# Antibody Fv changes against a VRR-NUC domain-containing protein

The target, a VRR-NUC domain-containing protein from Sphingomonadaceae: MSEIAIQTRFRARVKMLCPAVSVVAIPNAGKRTRGAAAQVKREGLSAGFPDVMCLWSHGNDPANVEPRIAFIEFKATKGRMSENQSEWFERLARNGFDVSVQRDANEAIAWLRALGAPFLMMEAA

The starting Fv, numbered sequentially along each chain, with its residues marked VH or VL throughout: VH: EVQLQQSGAELVKPGSSVKISCKTSGDDFTDLPMNWVKQSHGKSLEWIGNIFPHSGWTRYNQKFKGKATLTVDKSSSTAYIQLNSLTSEDSAVYYCARARLYSSSYSVFGSDYWGQGTTLTVSS VL: DIVMTQSPASLSASVGDTVTITCRASEFVYKLLTWYQQKQGGSPQLLVYAASSLADAVPSRFSGSGSGTQFSLKINRLQPEDFGTYYCQHSKNRHAAFGGGTKLEIK

Computed backbone of the complex, before any changes:
Amino acid sequence: MSEIAIQTRFRARVKMLCPAVSVVAIPNAGKRTRGAAAQVKREGLSAGFPDVMCLWSHGNDPANVEPRIAFIEFKATKGRMSENQSEWFERLARNGFDVSVQRDANEAIAWLRALGAPFLMMEAA
Amino acid sequence: EVQLQQSGAELVKPGSSVKISCKTSGDDFTDLPMNWVKQSHGKSLEWIGNIFPHSGWTRYNQKFKGKATLTVDKSSSTAYIQLNSLTSEDSAVYYCARARLYSSSYSVFGSDYWGQGTTLTVSS
Amino acid sequence: DIVMTQSPASLSASVGDTVTITCRASEFVYKLLTWYQQKQGGSPQLLVYAASSLADAVPSRFSGSGSGTQFSLKINRLQPEDFGTYYCQHSKNRHAAFGGGTKLEIK
């Protein structure tokens, strides 16, 4: 299964199962003209940065919520990390961020649950 | 498929140092952190720390700072733990361990690949 | 540091029994809890991750549960190959700590 297909499935499942999590794409790949590529480079596009970030709040007290962020690098089933991806993965982990490499949408969902994302009380199937 | 092959048993004198190796085969060594675990005399497991093979960045359990030093040699796909100023309390089995590359986010959960263990005996 | 307290330290049971092993964390760890099985003479093997997800090829008679600070591993219809030592481990804050272990002896 392609990286795009896995990411798309993950996003759809999060929207259904945990709508309180914002799934934000970080577009580091894609074909561009030279002009468009230069523009996104000037805007700070970083090769190898994770594909998505997930945002939510932990806690029931509006005056005392804990903001949460998690980064996900999606890979095709047998896809390998590039040097830039490995560097960003380690940099984010070193600085205390939650970051993972995921090859399956359901495993990515299980990880968000383990981090305490506020999933609806629907059963795992 | 992935194998973690550790160096053989060590018998050493107190006050010396030892270096235990863990060679990875069947997978890309640089993609995931390597953990080291101590199993003292018959029961308890203690996490020593881990090392990110790409950068060489390490994290240690506070108990093992100054005792253990983790390194990697990327060219040989080998991780190392060096133990210094050995005492009888350092006698244990030492494991290297990591998560599988293609099916998990190791940095969150745990390790499903383990070396065979290296027995260290510190004896006068 | 987060301390993992595992109980009981040892347990004798017969083939066919159901047993439960518990693990308590000194701080909230969400579901960042892993169970390992270690058989005599072997390395630890991953059994359960994310508190309740079974690792590959683990029989369905094993189940994990819990969240936050209280966790359990349940083994239904205990088999001769299930004896050994079981460890819990948290992985919060990219740190790890193990419980003291539970030795399961078959009567």

All structures and binding changes here are a computational model's predictions, not experimental observations.

## The VH loops and VL CDR1

The first mutant combines VH Asp31Tyr and VH Phe52Arg, and the calculation strongly disfavors it. In the parent, VH Asp31 touches target Met81, and VH Phe52 lies against Glu90 and Ala93 on a target helix. Arginine might seem a natural partner for that glutamate, but it gives up a flat, nonpolar surface. The model cannot place the mutant reliably, so the cause stays open.

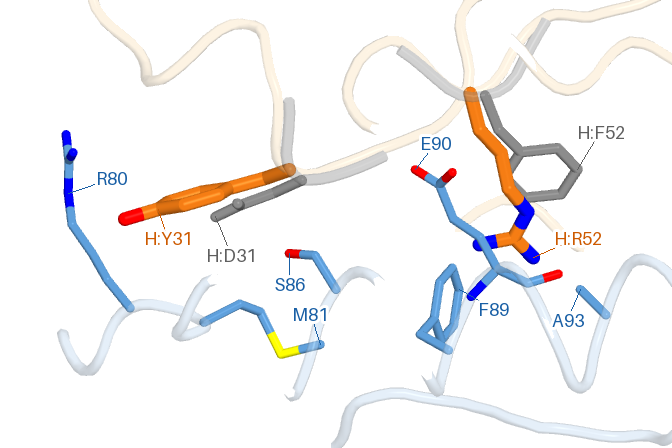
VH Asp31Tyr and Phe52Arg, overlaid on the parent's pose near target Met81, Glu90 and Ala93, with old side chains gray, new ones orange and target residues blue. These views use one predicted model apiece and draw its polar contacts as dashes; some don't hold up in repeat predictions, and the text doesn't count them.

VH His54Asn, VH Leu101Gln and VL Tyr30Met together are predicted to impair binding. Both VH positions keep their backbone hydrogen bonds, but VH Asn54 no longer reaches target Glu83, Ser86 or Glu87, and VH Gln101 stops resting against target Arg103. VL Met30, lacking a hydroxyl, loses the tyrosine's hydrogen bonds to target Glu66 and Arg68. Any of these losses could contribute.

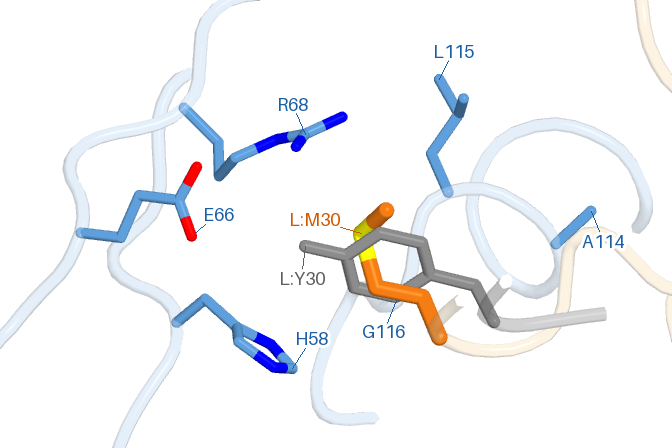
VL Tyr30Met beside target His58, Glu66, Arg68 and Leu115.

With VH Trp57Ala, VH Phe109Trp and VL Leu32Phe, the Fv is less likely to bind, by the model. Alanine is too short to replace the tryptophan's contact with target Arg94. The Fv also repositions: VH Trp109 leaves target Trp111 and Ala114 for Ala93, while VL Phe32 picks up Trp111. The backbone hydrogen bond from VH Leu101 to target Arg103 disappears too.

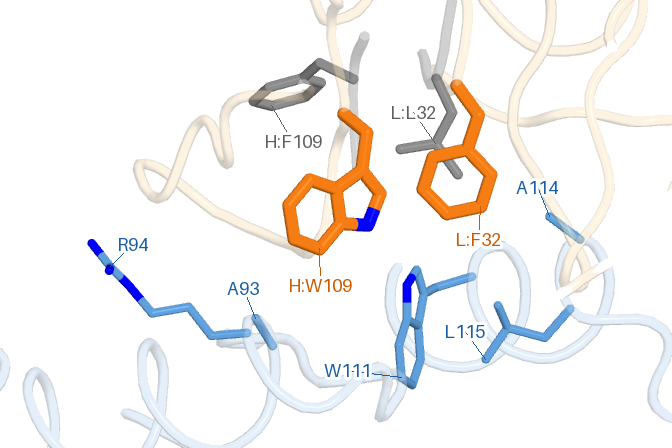
VL Leu32Phe and VH Phe109Trp near target Ala93, Trp111, Ala114 and Leu115, with the parent overlaid on the new pose.

VL Lys31Arg on its own is favored by the calculation. It preserves the backbone-to-backbone hydrogen bond with target Ala114 and adds contact with target Arg113. That brings positive charges close together, but flat guanidinium groups can stack, so the extra contact plausibly outweighs the repulsion. This mutant becomes the parent.

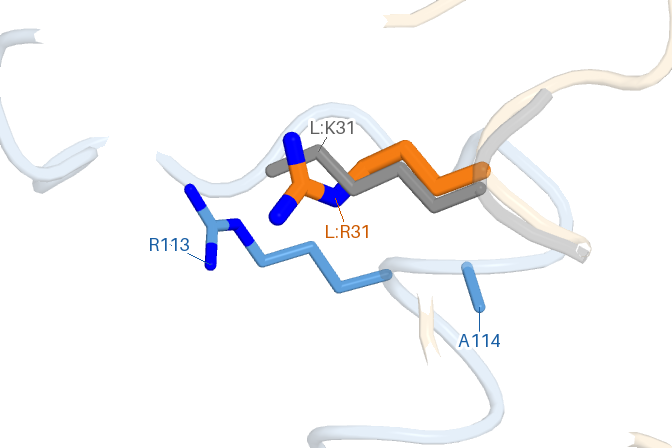
VL Lys31Arg beside target Arg113 and Ala114.

## Along the target's helices and strands

VL Arg94Lys leaves predicted binding about the same. This CDR3 residue trades contact with target Ala93 for a salt bridge to Asp98 and a hydrogen bond to the Phe97 backbone. Meanwhile, VH Ser104 and VH Ser105 lose hydrogen bonds to target Val101 and Glu107, respectively, which may cancel the gain. The parent keeps its arginine.

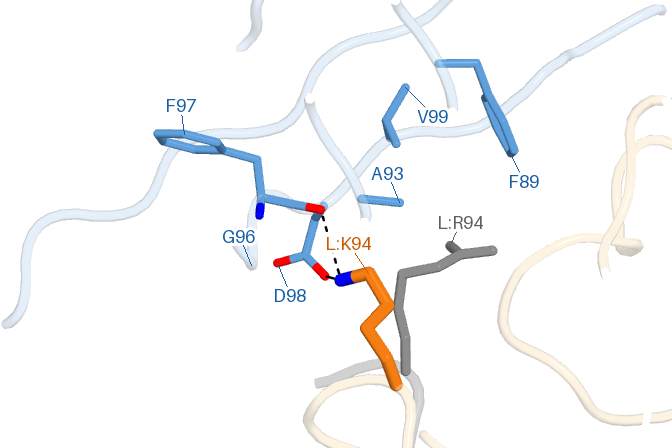
VL Arg94Lys near target Ala93, Phe97 and Asp98.

The calculation is similarly indifferent to VH Val108Ser, which is not kept. Serine maintains the valine's contact with target Trp111 and adds a hydrogen bond to it, while VH Ser104 loses its hold on target Val101. This CDR3 position seems to accept a small side chain, polar or not.

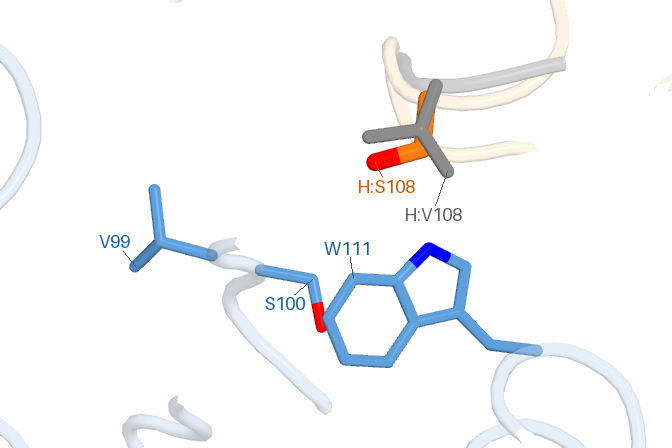
VH Val108Ser beside target Val99, Ser100 and Trp111.

VH Ser55Asp is predicted to impair binding severely. The serine, in CDR2, hydrogen-bonds to target Glu90 through both its backbone and its side chain. Aspartate loses those bonds and sets a negative charge beside the glutamate. It does form a salt bridge with target Arg94, but that apparently falls well short of compensating.

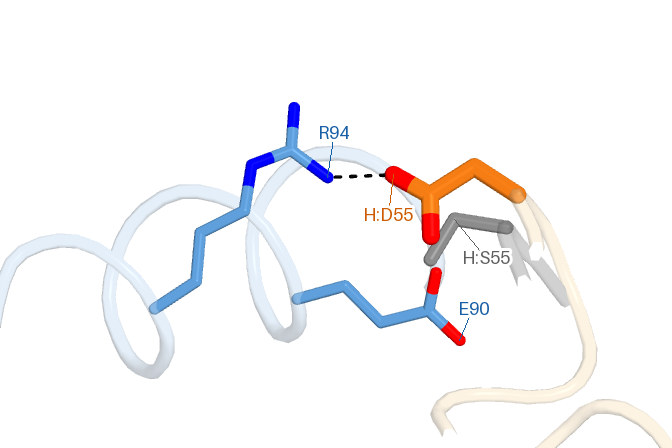
VH Ser55Asp beside target Glu90 and Arg94.

A mutant carrying VH Asp31His, VH Trp57Glu and VL Tyr30Gln is far less likely to bind, by the model. It removes the tryptophan lying against target Ala93 and Arg94, along with the tyrosine bonded to target Glu66 and Arg68. Losing aromatic support in both chains is a plausible cause, but no dependable complex emerges to check this against.

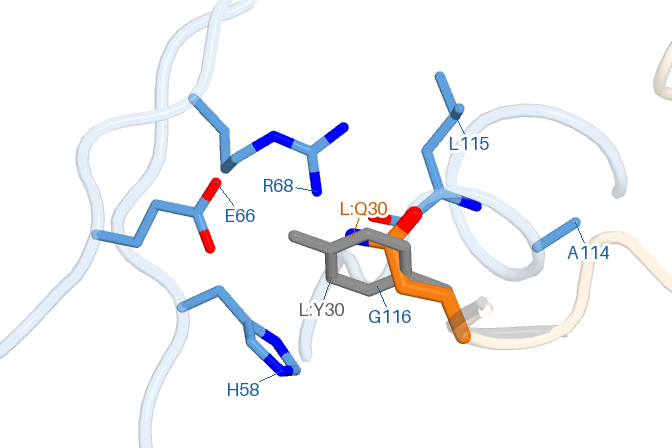
VL Tyr30Gln, overlaid on the parent's pose near target His58, Glu66 and Arg68.

## Around target Met81 and Arg103

Pairing VH Asp31Glu with VL Arg94Gln is predicted to improve binding. Longer than aspartate by a methylene, VH Glu31 still touches target Met81, now hydrogen-bonds to its backbone, and reaches target Arg103 for a salt bridge. VL Gln94 retains the contact with target Ala93. The added reach offers an explanation, though neither change is tested alone. Both pass into the new parent.

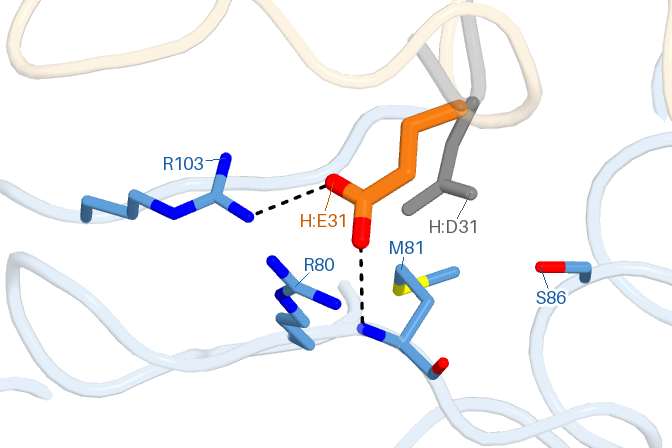
VH Asp31Glu near target Arg80, Met81 and Arg103.

VH Arg100Pro with VH Leu101Trp makes little difference to the calculation and is not carried forward. Neither residue at VH 100 engages the target consistently. VH Trp101 keeps the backbone hydrogen bond to target Arg103 and spreads over Lys78, Arg80 and Arg103. Its neighbor VH Tyr102 loses Lys78 and Arg103, however, so the new ring may largely be taking over existing contacts.

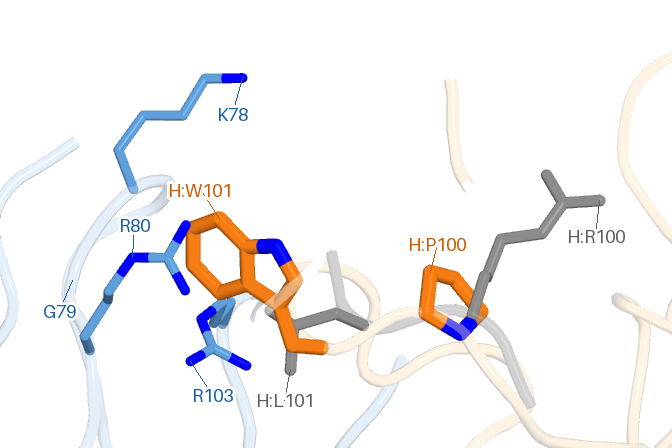
VH Leu101Trp and Arg100Pro near target Lys78, Arg80 and Arg103.

The calculation heavily disfavors the combination of VH Glu31Val, VH Phe52Arg and VH Trp57His. Valine cannot make the salt bridge to target Arg103, and the other changes replace rings covering target Phe89, Glu90, Arg91, Ala93 and Arg94. As with the earlier mutant containing VH Phe52Arg, the model finds no trustworthy placement. That casts suspicion on the arginine without isolating it.

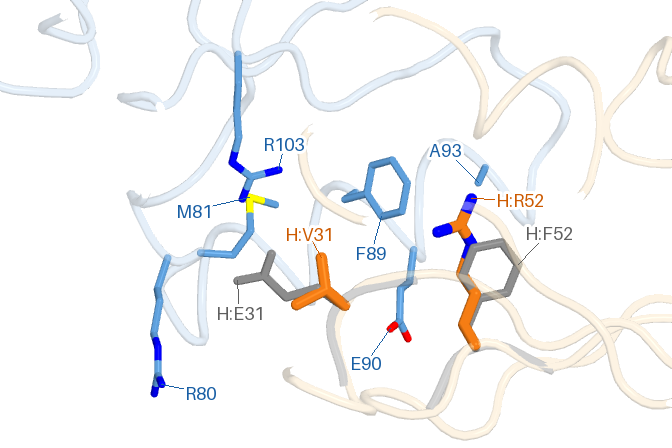
VH Glu31Val and Phe52Arg, overlaid on the parent's pose near target Met81, Glu90, Ala93 and Arg103.

## VL CDR1 and VH CDR2

For VL Tyr30Trp plus VL Leu32Phe, the model predicts much poorer binding. VL Trp30 touches target His58 and Gly116 but loses the hydrogen bonds to Glu66 and Arg68. VL Phe32 keeps target Leu115 and loses Ala114. The whole Fv moves, and VH Glu31 and VH Arg59 lose their bonds to the target backbone. The larger rings may fit poorly here, and aromatic character alone does not appear to replace the tyrosine.

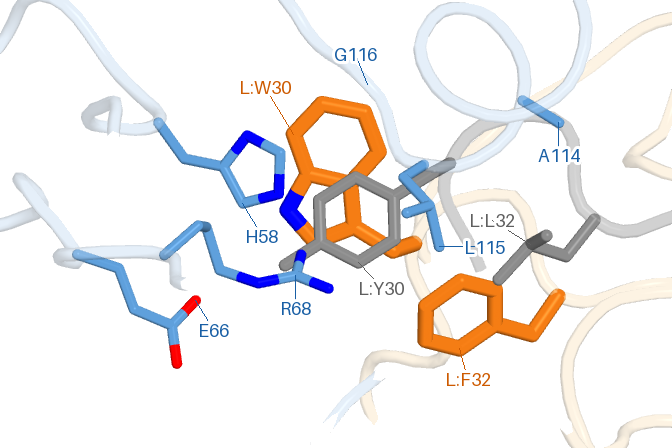
VL Tyr30Trp and Leu32Phe near target His58, Glu66, Arg68 and Leu115.

VH Trp57Gln together with VH Arg59Tyr is strongly disfavored by the calculation. VH Tyr59 actually extends the arginine's role, touching target Ala93 and Arg94 and hydrogen-bonding to both backbones. But VH Gln57 retains only Arg94 from the tryptophan's footprint, giving up Glu90 and Arg91, and VH His54 stops leaning on target Glu90. Reduced coverage of this helix is a likely explanation.

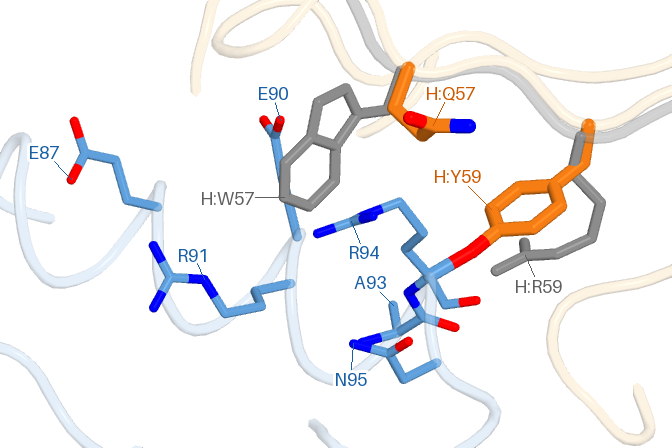
VH Arg59Tyr and Trp57Gln along target Glu90, Arg91, Ala93 and Arg94.

## VH CDR3 and the neighboring VL loops

VH Tyr102Trp, VH Ser111Gly and VL Ser52Asp make the Fv more likely to bind, by the model. The binding geometry changes. Whereas the tyrosine lay against target Lys78 and Arg103, VH Trp102 settles among Met81, Phe89, Glu90, Val99 and Val101, a mostly hydrophobic patch suited to an indole. Its backbone hydrogen-bonds to target Ser100 and the Val101 backbone.

VL Asp52 forms a salt bridge with target Arg113, where serine had no lasting contact. VH Gly111, like the serine before it, has no consistent target partner, though it may let the loop bend differently. VH Arg100 gains a salt bridge to target Glu107, while VH Glu31 loses its bridge to target Arg103. Credit cannot be divided among the three changes, and all enter the new parent.

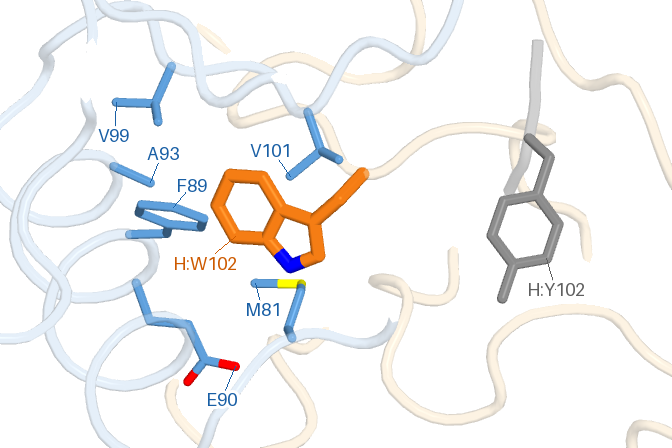
VH Tyr102Trp among target Met81, Phe89, Val99 and Val101, with the parent overlaid on the new pose.

Introducing VH Ser103Glu, VH Phe109Tyr and VL Leu32Glu is predicted to impair binding sharply. VH Glu103 gains a backbone hydrogen bond to target Trp111, which the serine only grazed. VL Glu32 trades nonpolar contact with target Ala114 and Leu115 for a salt bridge to Arg68. The Fv is displaced, with VH Tyr109 abandoning target Gln102, Glu107 and Trp111 to merely brush Arg94, and VH Arg100 losing its salt bridge. The new polar contacts seem a poor exchange.

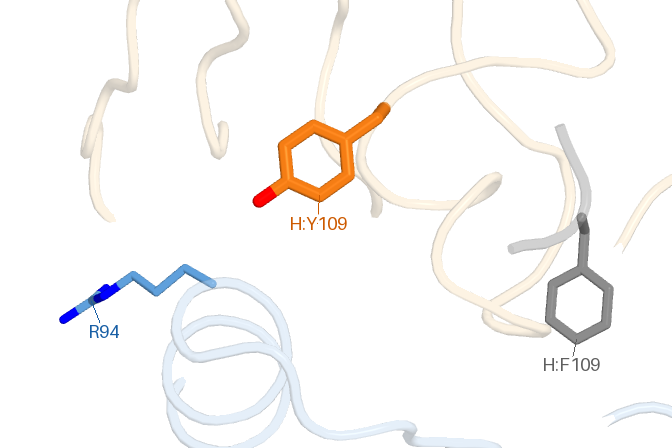
VH Phe109Tyr near target Arg94, with the parent overlaid on the new pose.

## The whole interface

The best design carries VH Asp31Glu, Tyr102Trp and Ser111Gly, plus VL Lys31Arg, Ser52Asp and Arg94Gln. Its interface is confidently modelled, and it is predicted to bind far better than the starting Fv.

Its sequence: VH: EVQLQQSGAELVKPGSSVKISCKTSGDDFTELPMNWVKQSHGKSLEWIGNIFPHSGWTRYNQKFKGKATLTVDKSSSTAYIQLNSLTSEDSAVYYCARARLWSSSYSVFGGDYWGQGTTLTVSS VL: DIVMTQSPASLSASVGDTVTITCRASEFVYRLLTWYQQKQGGSPQLLVYAADSLADAVPSRFSGSGSGTQFSLKINRLQPEDFGTYYCQHSKNQHAAFGGGTKLEIK

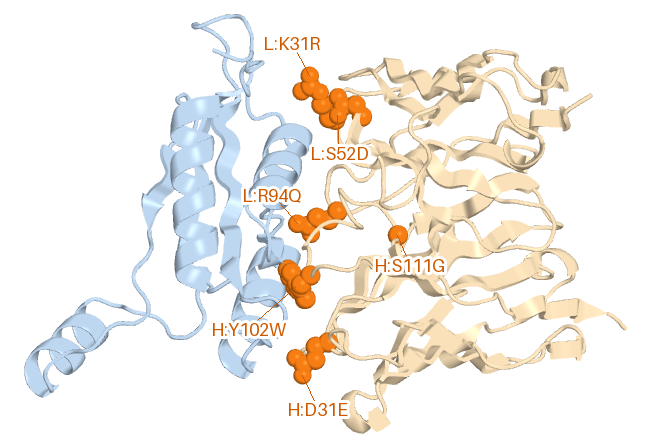
The final complex, with the target pale blue, the Fv pale orange and side chains that differ from the start shown as orange spheres.

Along the target helix bearing Glu90 and Arg94, the predictions favor rings at VH Phe52, His54 and Trp57, with a small, neutral hydrogen-bond donor at VH Ser55. In the best design, VH Trp102 covers the hydrophobic patch around target Phe89, VH Ser104 hydrogen-bonds to the backbone at target Phe97 and Val99, and VH Phe109 meets target Trp111.

On the VL side, they favor the ring and hydroxyl of Tyr30 for target Glu66 and Arg68, arginine at position 31, and a modest nonpolar Leu32 against target Ala114 and Leu115. The best design also pairs VL Asp52 with target Arg113 and VH Arg100 with target Glu107. VH 101, VH 108 and VL 94 appear more tolerant.

The clearest thing to avoid is an acid at VH 55, next to target Glu90. Every mutant replacing VH Phe52, His54, Trp57 or Phe109, or VL Tyr30 or Leu32, is also disfavored, though always alongside other changes. Overall, the predictions favor adding contacts while preserving this packing and its hydrogen bonds, rather than trading them for a new salt bridge.